The target is a bacterial DUF3052 domain-containing protein: MAGYSGTPLPKKLGIKPGIVVALVNAPDAFERILDPLPDGVLIKEGLRGKTDLVILFASRMADIYEQFPRTERSLNDGGKLWIAWPKQASGVKTDVTQPAVREFGLAAGWVDFKVCAIDTTWSGLAFARRNAKANRAAR

The starting binder is a nanobody (VHH): EVQLVESGGGLVQPGRSLTLSCAASGSISDSDLLGWYRQAPGKQRELVAAIFYEVIYYADSVKGRFTISRDNAKNSIYLQMNSLRPEDTALYYCARYDVERPPPVYWGQGTQVTVSS

Computed backbone of the complex, before any changes:
């Protein structure tokens, strides 16, 4: 019953025309539930090159730790990061919770601004960069 | 080309403690994502603990028993392992993540921990 909301999933995720979206560890066929995409959107698997939006799927906290450095490097200035994890009701075993995802993002210099049910399995939390990284280097 | 050197492993009885150390050849800082992995015979390597700024991760199997720390001035990462169990038997590696490639490109050679009654 995925994709039931009245708002199309690309709009919920902030996918705008012309942007590059990277999917990391995405479930099989996730791209299909994004259809139809806004004009000019490029969906890619993995983090090669620069991106405007990353959706990082993590069923384990270890996935977040392992993929975050490359994710941060891949994102353009002003780029957005979604971290998605399995809902408790999905039955998928996970050590990922919304508070843990939020704590990680904040410590990494990102600020959450939106929570979203992606489908019946996945919840997501969106982050934007907080300009603290440059200030910490100056210390 | 080994940039990380682990030490402190050994053979111990269940319930005992060990401290693993990892010496890095280059400077480390809070912005480095640092971790300890382990690999038991016939199993895949698994992340045991990681540290990144103020955020620390532990695998469920070691929470409350293991503590990761770092000393940036000594270019060293530590894993304090308490209340060791036979299931903790593995080759333990420290890792420093390379943002250019997955998985981490910096590994030590590993240090063996054997917990046997």
């Amino acid at each position: 019953m995925a994709g039931y909301s009245g708002t199309p999933l690309p709009k919920k995720l902030g996918i705008k025309p012309g942007i590059v979206v990277a999917l990391v560890n995405a479930p099989d066929a996730f791209e299909r539930i994004l259809d139809p995409l806004p004009d000019g959107v490029l969906i890619k698997e993995g983090l090669r090159g620069k991106t405007d939006l990353v959706i990082l799927f993590a069923s384990r906290m270890a996935d977040i730790y392992e993929q975050f450095p490359r994710t941060e490097r891949s994102l353009n200035d002003g780029g957005k990061l979604w971290i998605a994890w399995p809902k408790q009701a999905s039955g998928v075993k996970t050590d990922v919770t919304q508070p843990a995802v939020r704590e990680f993002g904040l410590a990494a210099g990102w600020v959450d601004f939106k929570v979203c049910a992606i489908d019946t399995t996945w919840s997501g939390l969106a982050f934007a960069r907080r300009n603290a990284k440059a200030n910490r280097a100056a210390r | 080309e080994v940039q990380l050197v682990e030490s402190g492993g050994g053979l111990v009885q269940p319930g005992r403690s060990l401290t693993l150390s990892c010496a890095a050849s280059g400077s480390i800082s809070d912005s480095d994502l640092l971790g300890w992995y382990r690999q038991a015979p016939g199993k895949q390597r698994e992340l045991v603990a990681a540290i990144f700024y103020e955020v620390i991760y532990y695998a469920d199997s070691v929470k409350g028993r293991f503590t990761i720390s770092r000393d940036n001035a000594k270019n060293s990462i530590y894993l304090q392992m308490n209340s060791l169990r036979p299931e903790d038997t593995a080759l333990y590696y420290c890792a420093r993540y390379d943002v250019e490639r997955p998985p981490p490109v910096y590994w030590g050679q590993g240090t063996q921990v054997t917990v046997s009654s």

The site is mostly helical. One stretch of the target offers Met61, Ala62, Tyr65, Phe68 and Pro69 beside the charged Glu66, Glu72 and Arg73, and another offers Glu103, Phe104, Ala107 and Ala108.

Nothing here is measured in a lab: the structures are predicted, and each effect is judged from the computed interface. Numbering runs sequentially along each chain and follows no antibody scheme. Every substitution is made in the binder, on the best design so far, called the incumbent.

## Round 1

Q: Binder Phe52 rests against target Phe68, Phe104 and Ala108, and Val99 against target Pro69. Binder Ile56 and Pro102 graze target Tyr65 and Arg70, respectively. What do p.Phe52Val, p.Ile56Phe, p.Val99Ile and p.Pro102Glu do together?

A: Predicted affinity falls, and the start remains the incumbent. No reliable pose emerges. Valine may be too small for the hydrophobic patch under position 52, but any of the four could be responsible.

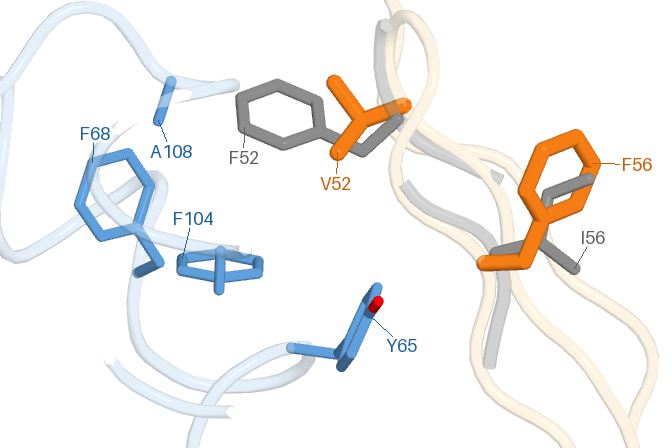
The substitutions p.Phe52Val and p.Ile56Phe are overlaid on the earlier pose near target Tyr65, Phe68, Phe104 and Ala108, with old side chains gray, new ones orange and target residues blue. Each close-up shows one of several predicted models, with close polar atoms joined by dashes; the discussion ignores those that don't recur across predictions.

## Round 2

Q: Binder Ala50 meets target Tyr65, Tyr57 covers target Met61, Ala62 and Tyr65, Tyr97 meets target Glu66, and Pro102 skims target Arg70. How does the combination of p.Ala50Leu, p.Tyr57Glu, p.Tyr97Pro and p.Pro102Ser fare?

A: The calculation disfavors it, and it is dropped. The binder cannot be placed with confidence. Losing two aromatic side chains and crowding target Tyr65 are both plausible causes.

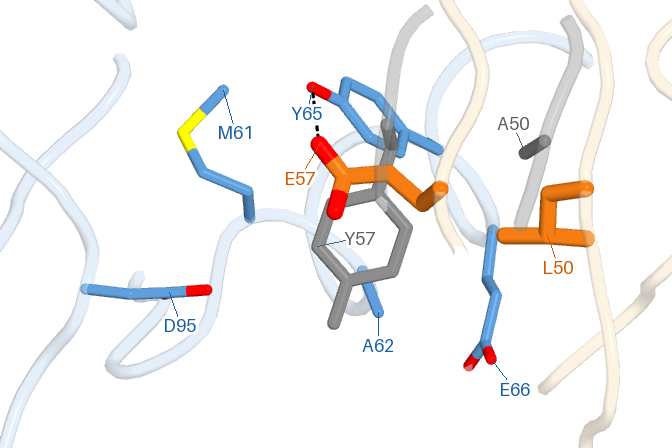
The substitutions p.Tyr57Glu and p.Ala50Leu appear with target Met61, Ala62, Tyr65 and Glu66.

## Round 3

Q: Binder Val55, in CDR2, touches target Tyr65, Phe104 and Ala107. What follows from p.Val55Met?

A: Computed binding goes up, giving a new incumbent. Met55 lies against target Glu103 and Phe104 in a shifted pose. Binder Phe52 and Tyr53 reach target Ala107, and binder Leu47 reaches target Glu66. In exchange, binder Tyr37 loses its hydrogen bond to target Glu66, and Phe52 leaves target Phe68. The gain may owe more to this reseating than to methionine itself.

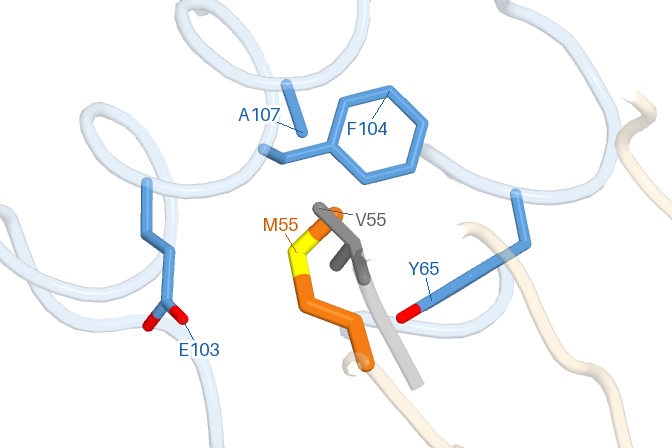
The substitution p.Val55Met is shown among target Tyr65, Glu103, Phe104 and Ala107.

## Round 4

Q: With binder Met55 against target Glu103 and Phe104, what does p.Met55His do?

A: Predicted affinity falls sharply, so methionine stays. There is no trustworthy pose, but a rigid, polar ring probably fits poorly where nonpolar valine and methionine are both accommodated.

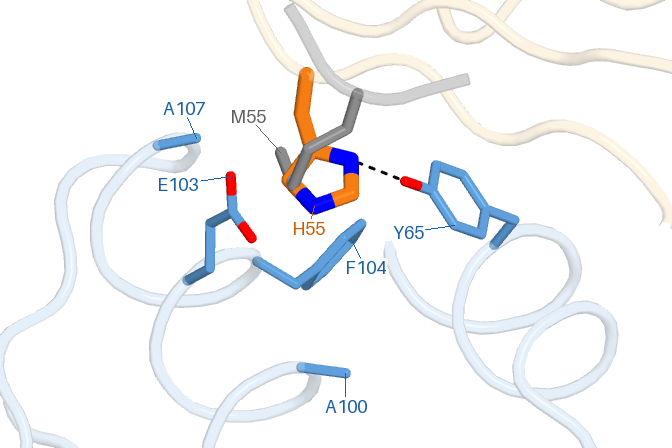
The substitution p.Met55His is shown near target Tyr65, Glu103, Phe104 and Ala107.

## Round 5

Q: In the binder's CDR3, Pro102 now has no stable contact, while Pro104 leans on target Arg73. What comes of p.Pro102Arg with p.Pro104Met?

A: The pair is favored by the calculation and carried forward. Arg102 brushes target Arg73, Met104 finds no lasting partner, and binder Val105 gains contact with target Pro69. Removing two prolines may let the loop settle differently, though the contacts explain little.

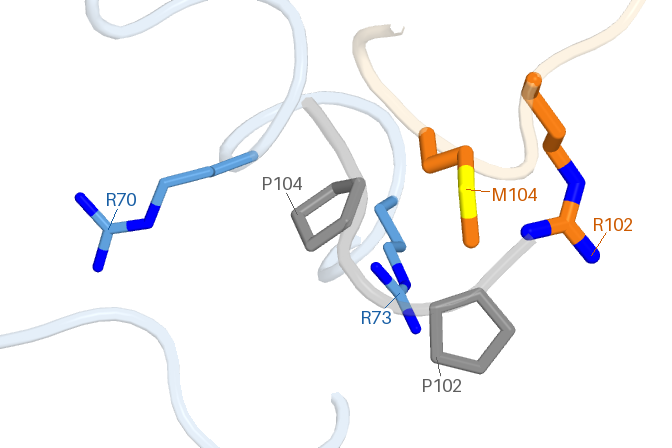
The substitutions p.Pro104Met and p.Pro102Arg appear beside target Arg70 and Arg73.

## Round 6

Q: Binder Phe52 covers target Phe104, Ala107 and Ala108, and Met55 meets target Glu103 and Phe104. The backbone of binder Pro103 hydrogen-bonds to target Arg73, while Met104 is unengaged. What is the effect of p.Phe52Ile, p.Met55Val, p.Pro103Asp and p.Met104Pro?

A: The set is predicted to improve binding, and the variant becomes the incumbent. Ile52 sits on target Ala107 and Ala108, and Val55 on target Glu103 and Ala107. Asp103 and Pro104 only graze target Arg73, and binder Asp60 again approaches the like-charged target Asp95.

Positions 55 and 104 are back to their starting residues, so neither methionine is essential. Compact aliphatic side chains may suit the surface around the target alanines, but no substitution is isolated.

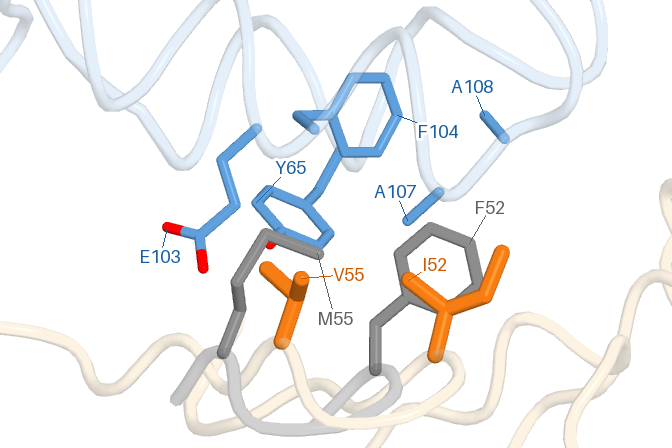
The substitutions p.Phe52Ile and p.Met55Val are drawn with target Glu103, Phe104, Ala107 and Ala108.

## Round 7

Q: Binder Leu33 touches target Tyr65, and Val55 touches target Glu103 and Ala107. Binder Glu100 forms a salt bridge with target Arg139, and Arg102 now pairs with target Glu72 and Asp77, although target Lys50 and Arg129 are close. What happens with p.Leu33Arg, p.Val55Gly, p.Glu100Asp and p.Arg102Glu?

A: Computed binding goes down steeply, and the incumbent stands. No dependable pose is found. Reversing a charge beside two target acids is a likely cost, as is giving up nonpolar packing at positions 33 and 55.

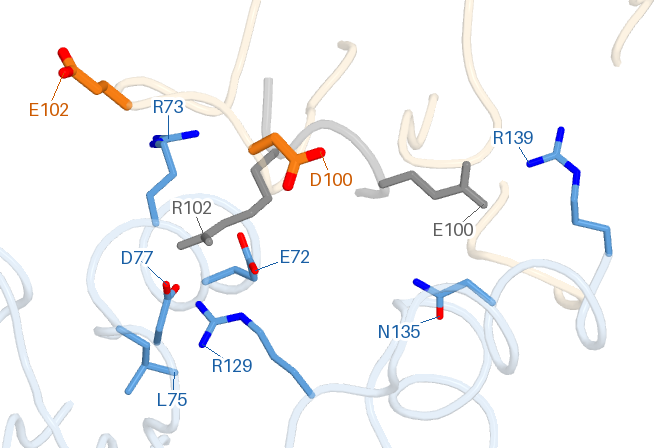
The substitutions p.Arg102Glu and p.Glu100Asp are overlaid on the earlier pose near target Glu72, Asp77, Arg129 and Arg139.

## Round 8

Q: Binder Tyr57 covers target Met61, Ala62 and Tyr65, and Tyr97 hydrogen-bonds to target Glu72. Binder Tyr97 and Val105 both touch target Pro69, while Asp103 skims target Arg73. How do p.Tyr57Phe, p.Tyr97Ala, p.Asp103Phe and p.Val105Leu fare?

A: They are strongly disfavored by the calculation and set aside. The pose is uncertain. One suspect is Ala97, which has neither a ring for packing nor a hydroxyl for hydrogen bonding.

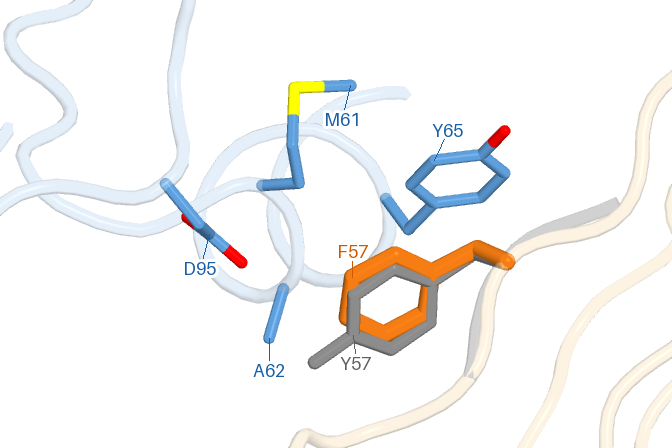
The substitution p.Tyr57Phe is overlaid on the earlier pose beside target Met61, Ala62 and Tyr65.

## Round 9

Q: Binder Tyr53 rests on target Ala107, and Arg102 forms salt bridges with target Glu72 and Asp77. What results from p.Tyr53Arg with p.Arg102Ala?

A: Predicted affinity falls a long way, and neither is kept. In a shifted pose, Arg53 pairs with target Glu72 and hydrogen-bonds to the backbone of target Ala108. Ala102 holds no contact, and binder Tyr97 loses its bond to target Glu72. An arginine arriving from CDR2 apparently cannot replace the CDR3 arrangement.

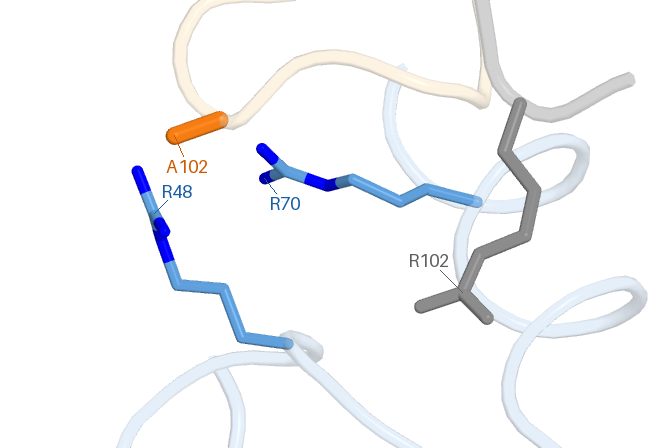
The substitution p.Arg102Ala appears near target Arg48 and Arg70, with the old binder overlaid on the new pose.

## Round 10

Q: Binder Val105 lies against target Pro69. What does p.Val105Lys do?

A: Predicted affinity rises, and this variant takes over as incumbent. Lys105 still meets target Pro69, presumably through its hydrocarbon stem. Binder Leu33 and Ile52 gain packing on target Phe104, and binder Tyr97 on target Glu72. No new salt bridge appears, which suggests that the benefit is a closer overall fit.

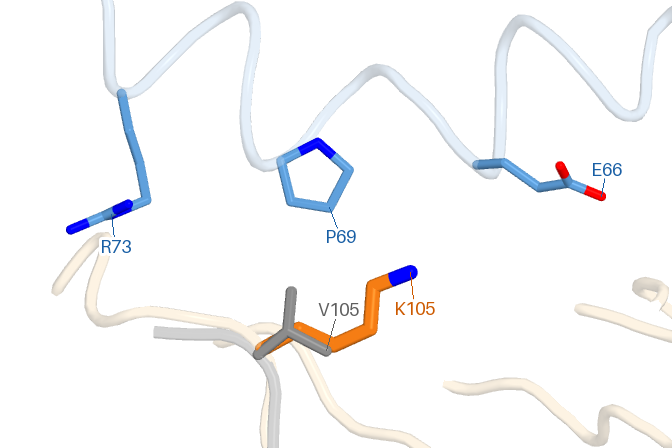
The substitution p.Val105Lys is shown with target Glu66, Pro69 and Arg73.

## Round 11

Q: Binder Tyr97 nestles among target Phe68, Pro69, Glu72 and Arg73, hydrogen-bonding to that glutamate. What follows from p.Tyr97Phe?

A: It is predicted to impair binding severely, so tyrosine stays. The pose moves, Phe97 contacts target Tyr65 instead, and binder Arg102 loses its packing on target Glu72 and its backbone bond to target Arg73. Since only a hydroxyl is removed, its hydrogen bond probably helps hold CDR3 in place.

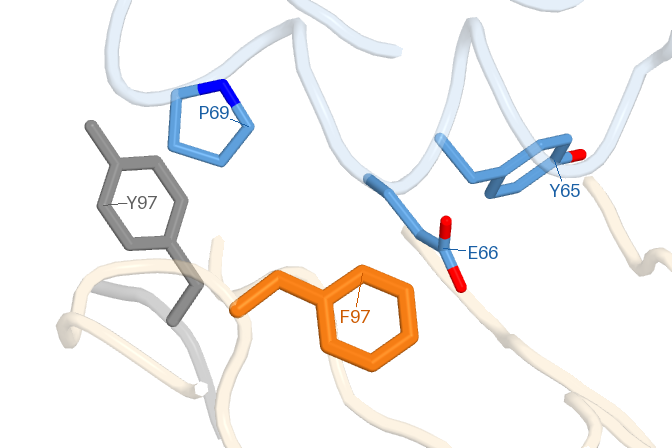
The substitution p.Tyr97Phe appears near target Tyr65, Glu66 and Pro69, with the old binder overlaid on the new pose.

## Round 12

Q: Binder Tyr53 meets target Ala107, Ile56 grazes target Tyr65, and Val99 meets target Ala108. Binder Arg102 lies along target Glu72 and Arg129, with a backbone hydrogen bond to target Arg73. What do p.Tyr53Asn, p.Ile56Val, p.Val99Ile and p.Arg102Ile do?

A: Computed binding goes far down, leaving the incumbent in place. The binder shifts, and Asn53 bonds to the backbone of target Ala107, but neither Ile99 nor Ile102 keeps a contact. Binder Tyr97 loses target Phe68 and Glu72. As in round 9, removing Arg102 may unsettle that tyrosine.

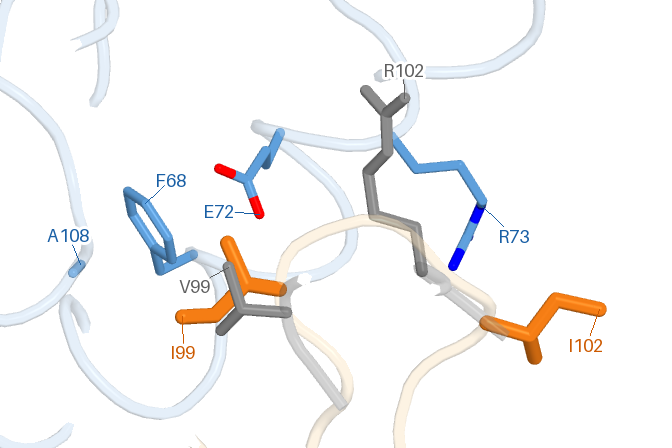
The substitutions p.Arg102Ile and p.Val99Ile appear near target Phe68, Glu72, Arg73 and Ala108, with the old binder overlaid on the new pose.

## Round 13

Q: Binder Asp30 has no regular partner, and Asp103 only brushes target Arg73. What is the effect of p.Asp30Ser with p.Asp103Leu?

A: The calculation heavily disfavors the pair, which is discarded. Neither new residue engages the target. Binder Arg102 and Pro104 lose their contacts with target Arg73, and binder Tyr37 leaves target Glu66. Asp103 may help through loop shape or attraction to that target arginine, though a role for Asp30 cannot be excluded.

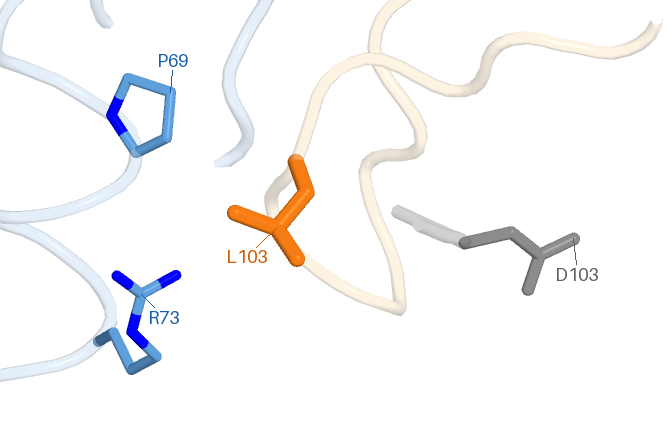
The substitution p.Asp103Leu appears near target Pro69 and Arg73, with the old binder overlaid on the new pose.

## Round 14

Q: Binder Ala50 sits against target Tyr65. How does p.Ala50Ile fare?

A: Predicted affinity falls greatly, and alanine is retained. No convincing pose results. There is probably too little room for a branched side chain here, which would also fit the result with leucine in round 2.

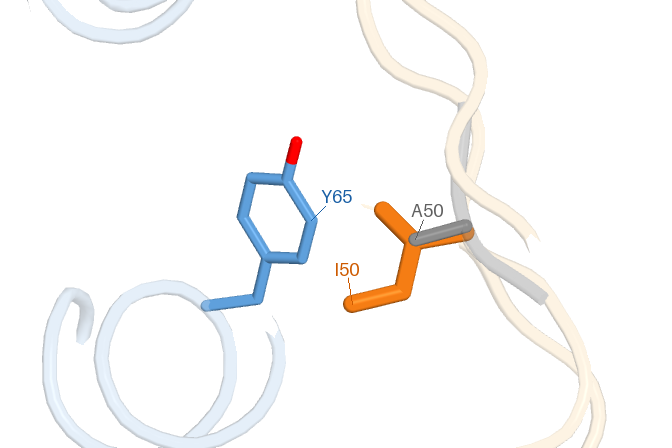
The substitution p.Ala50Ile is shown beside target Tyr65.

## Round 15

Q: Binder Ile56 skims target Tyr65, and Val99 rests on target Ala108. What comes of p.Ile56Trp with p.Val99Tyr?

A: Together they are predicted to impair binding greatly, and the incumbent holds. Trp56 still only skims target Tyr65, while Tyr99 touches target Ala108 and Gly109. These contacts do not explain the loss.

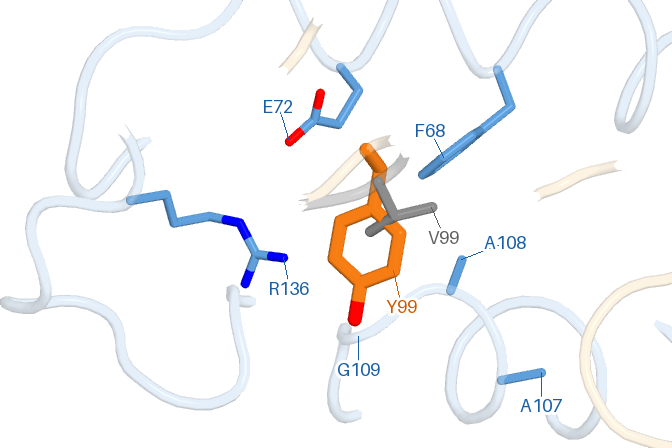
The substitution p.Val99Tyr is drawn with target Phe68, Glu72, Ala108 and Gly109.

## Round 16

Q: Binder Ile52 covers target Phe104, Ala107 and Ala108. What does p.Ile52Leu do?

A: Computed binding is essentially unchanged, and the incumbent keeps isoleucine. Leu52 touches the same residues, suggesting that this patch accepts either branching pattern.

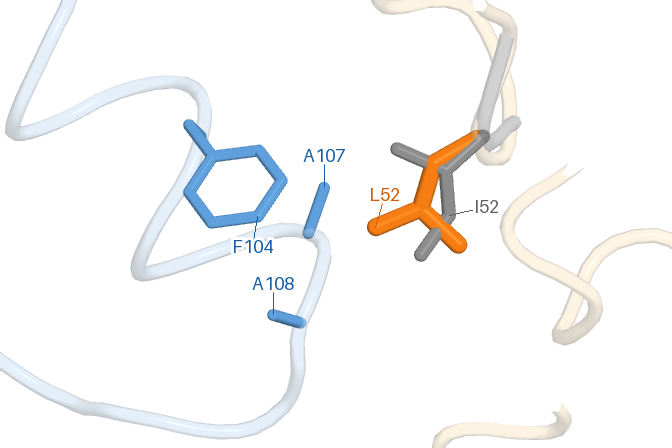
The substitution p.Ile52Leu is shown against target Phe104, Ala107 and Ala108.

## What the predictions favor

The best design in the series is the variant from round 10: EVQLVESGGGLVQPGRSLTLSCAASGSISDSDLLGWYRQAPGKQRELVAAIIYEVIYYADSVKGRFTISRDNAKNSIYLQMNSLRPEDTALYYCARYDVERRDPKYWGQGTQVTVSS

It differs from the start by p.Phe52Ile, p.Pro102Arg, p.Pro103Asp and p.Val105Lys. Its interface is modelled with confidence, and its predicted binding is far better than the start's.

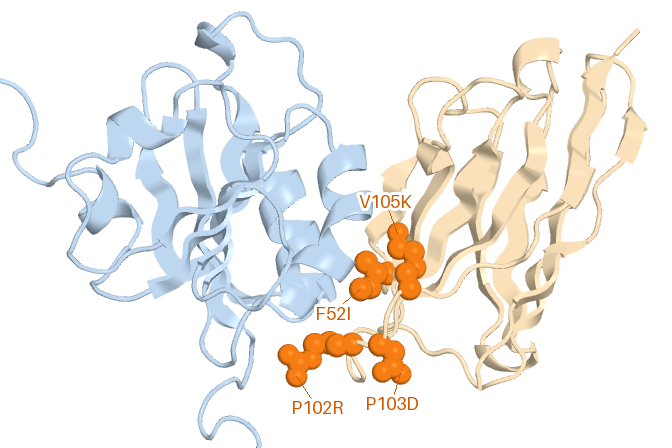
The final complex is shown with the target pale blue, the binder pale orange and the side chains that differ from the start as orange spheres.

Against the target's nonpolar surface, the predictions favor closely fitted hydrophobic side chains. Binder Leu33, Leu47, Tyr57 and a small Ala50 surround target Tyr65. Near target Phe104 and Ala107, binder position 52 takes isoleucine or leucine, and position 55 takes valine or methionine, depending on context.

Around target Pro69, Glu72 and Arg73, they favor a hydrogen-bonding tyrosine at binder position 97 and lysine over valine at 105. Binder Arg102 and Asp103 also appear worth keeping, though that evidence comes only from combined substitutions.

The clearest things to avoid in the binder are extra bulk at 50, histidine at 55 and loss of the hydroxyl at 97. The predictions also go against placing large aromatics at both 56 and 99, and against removing the aspartates at 30 and 103 together, even though those two hardly touch the target.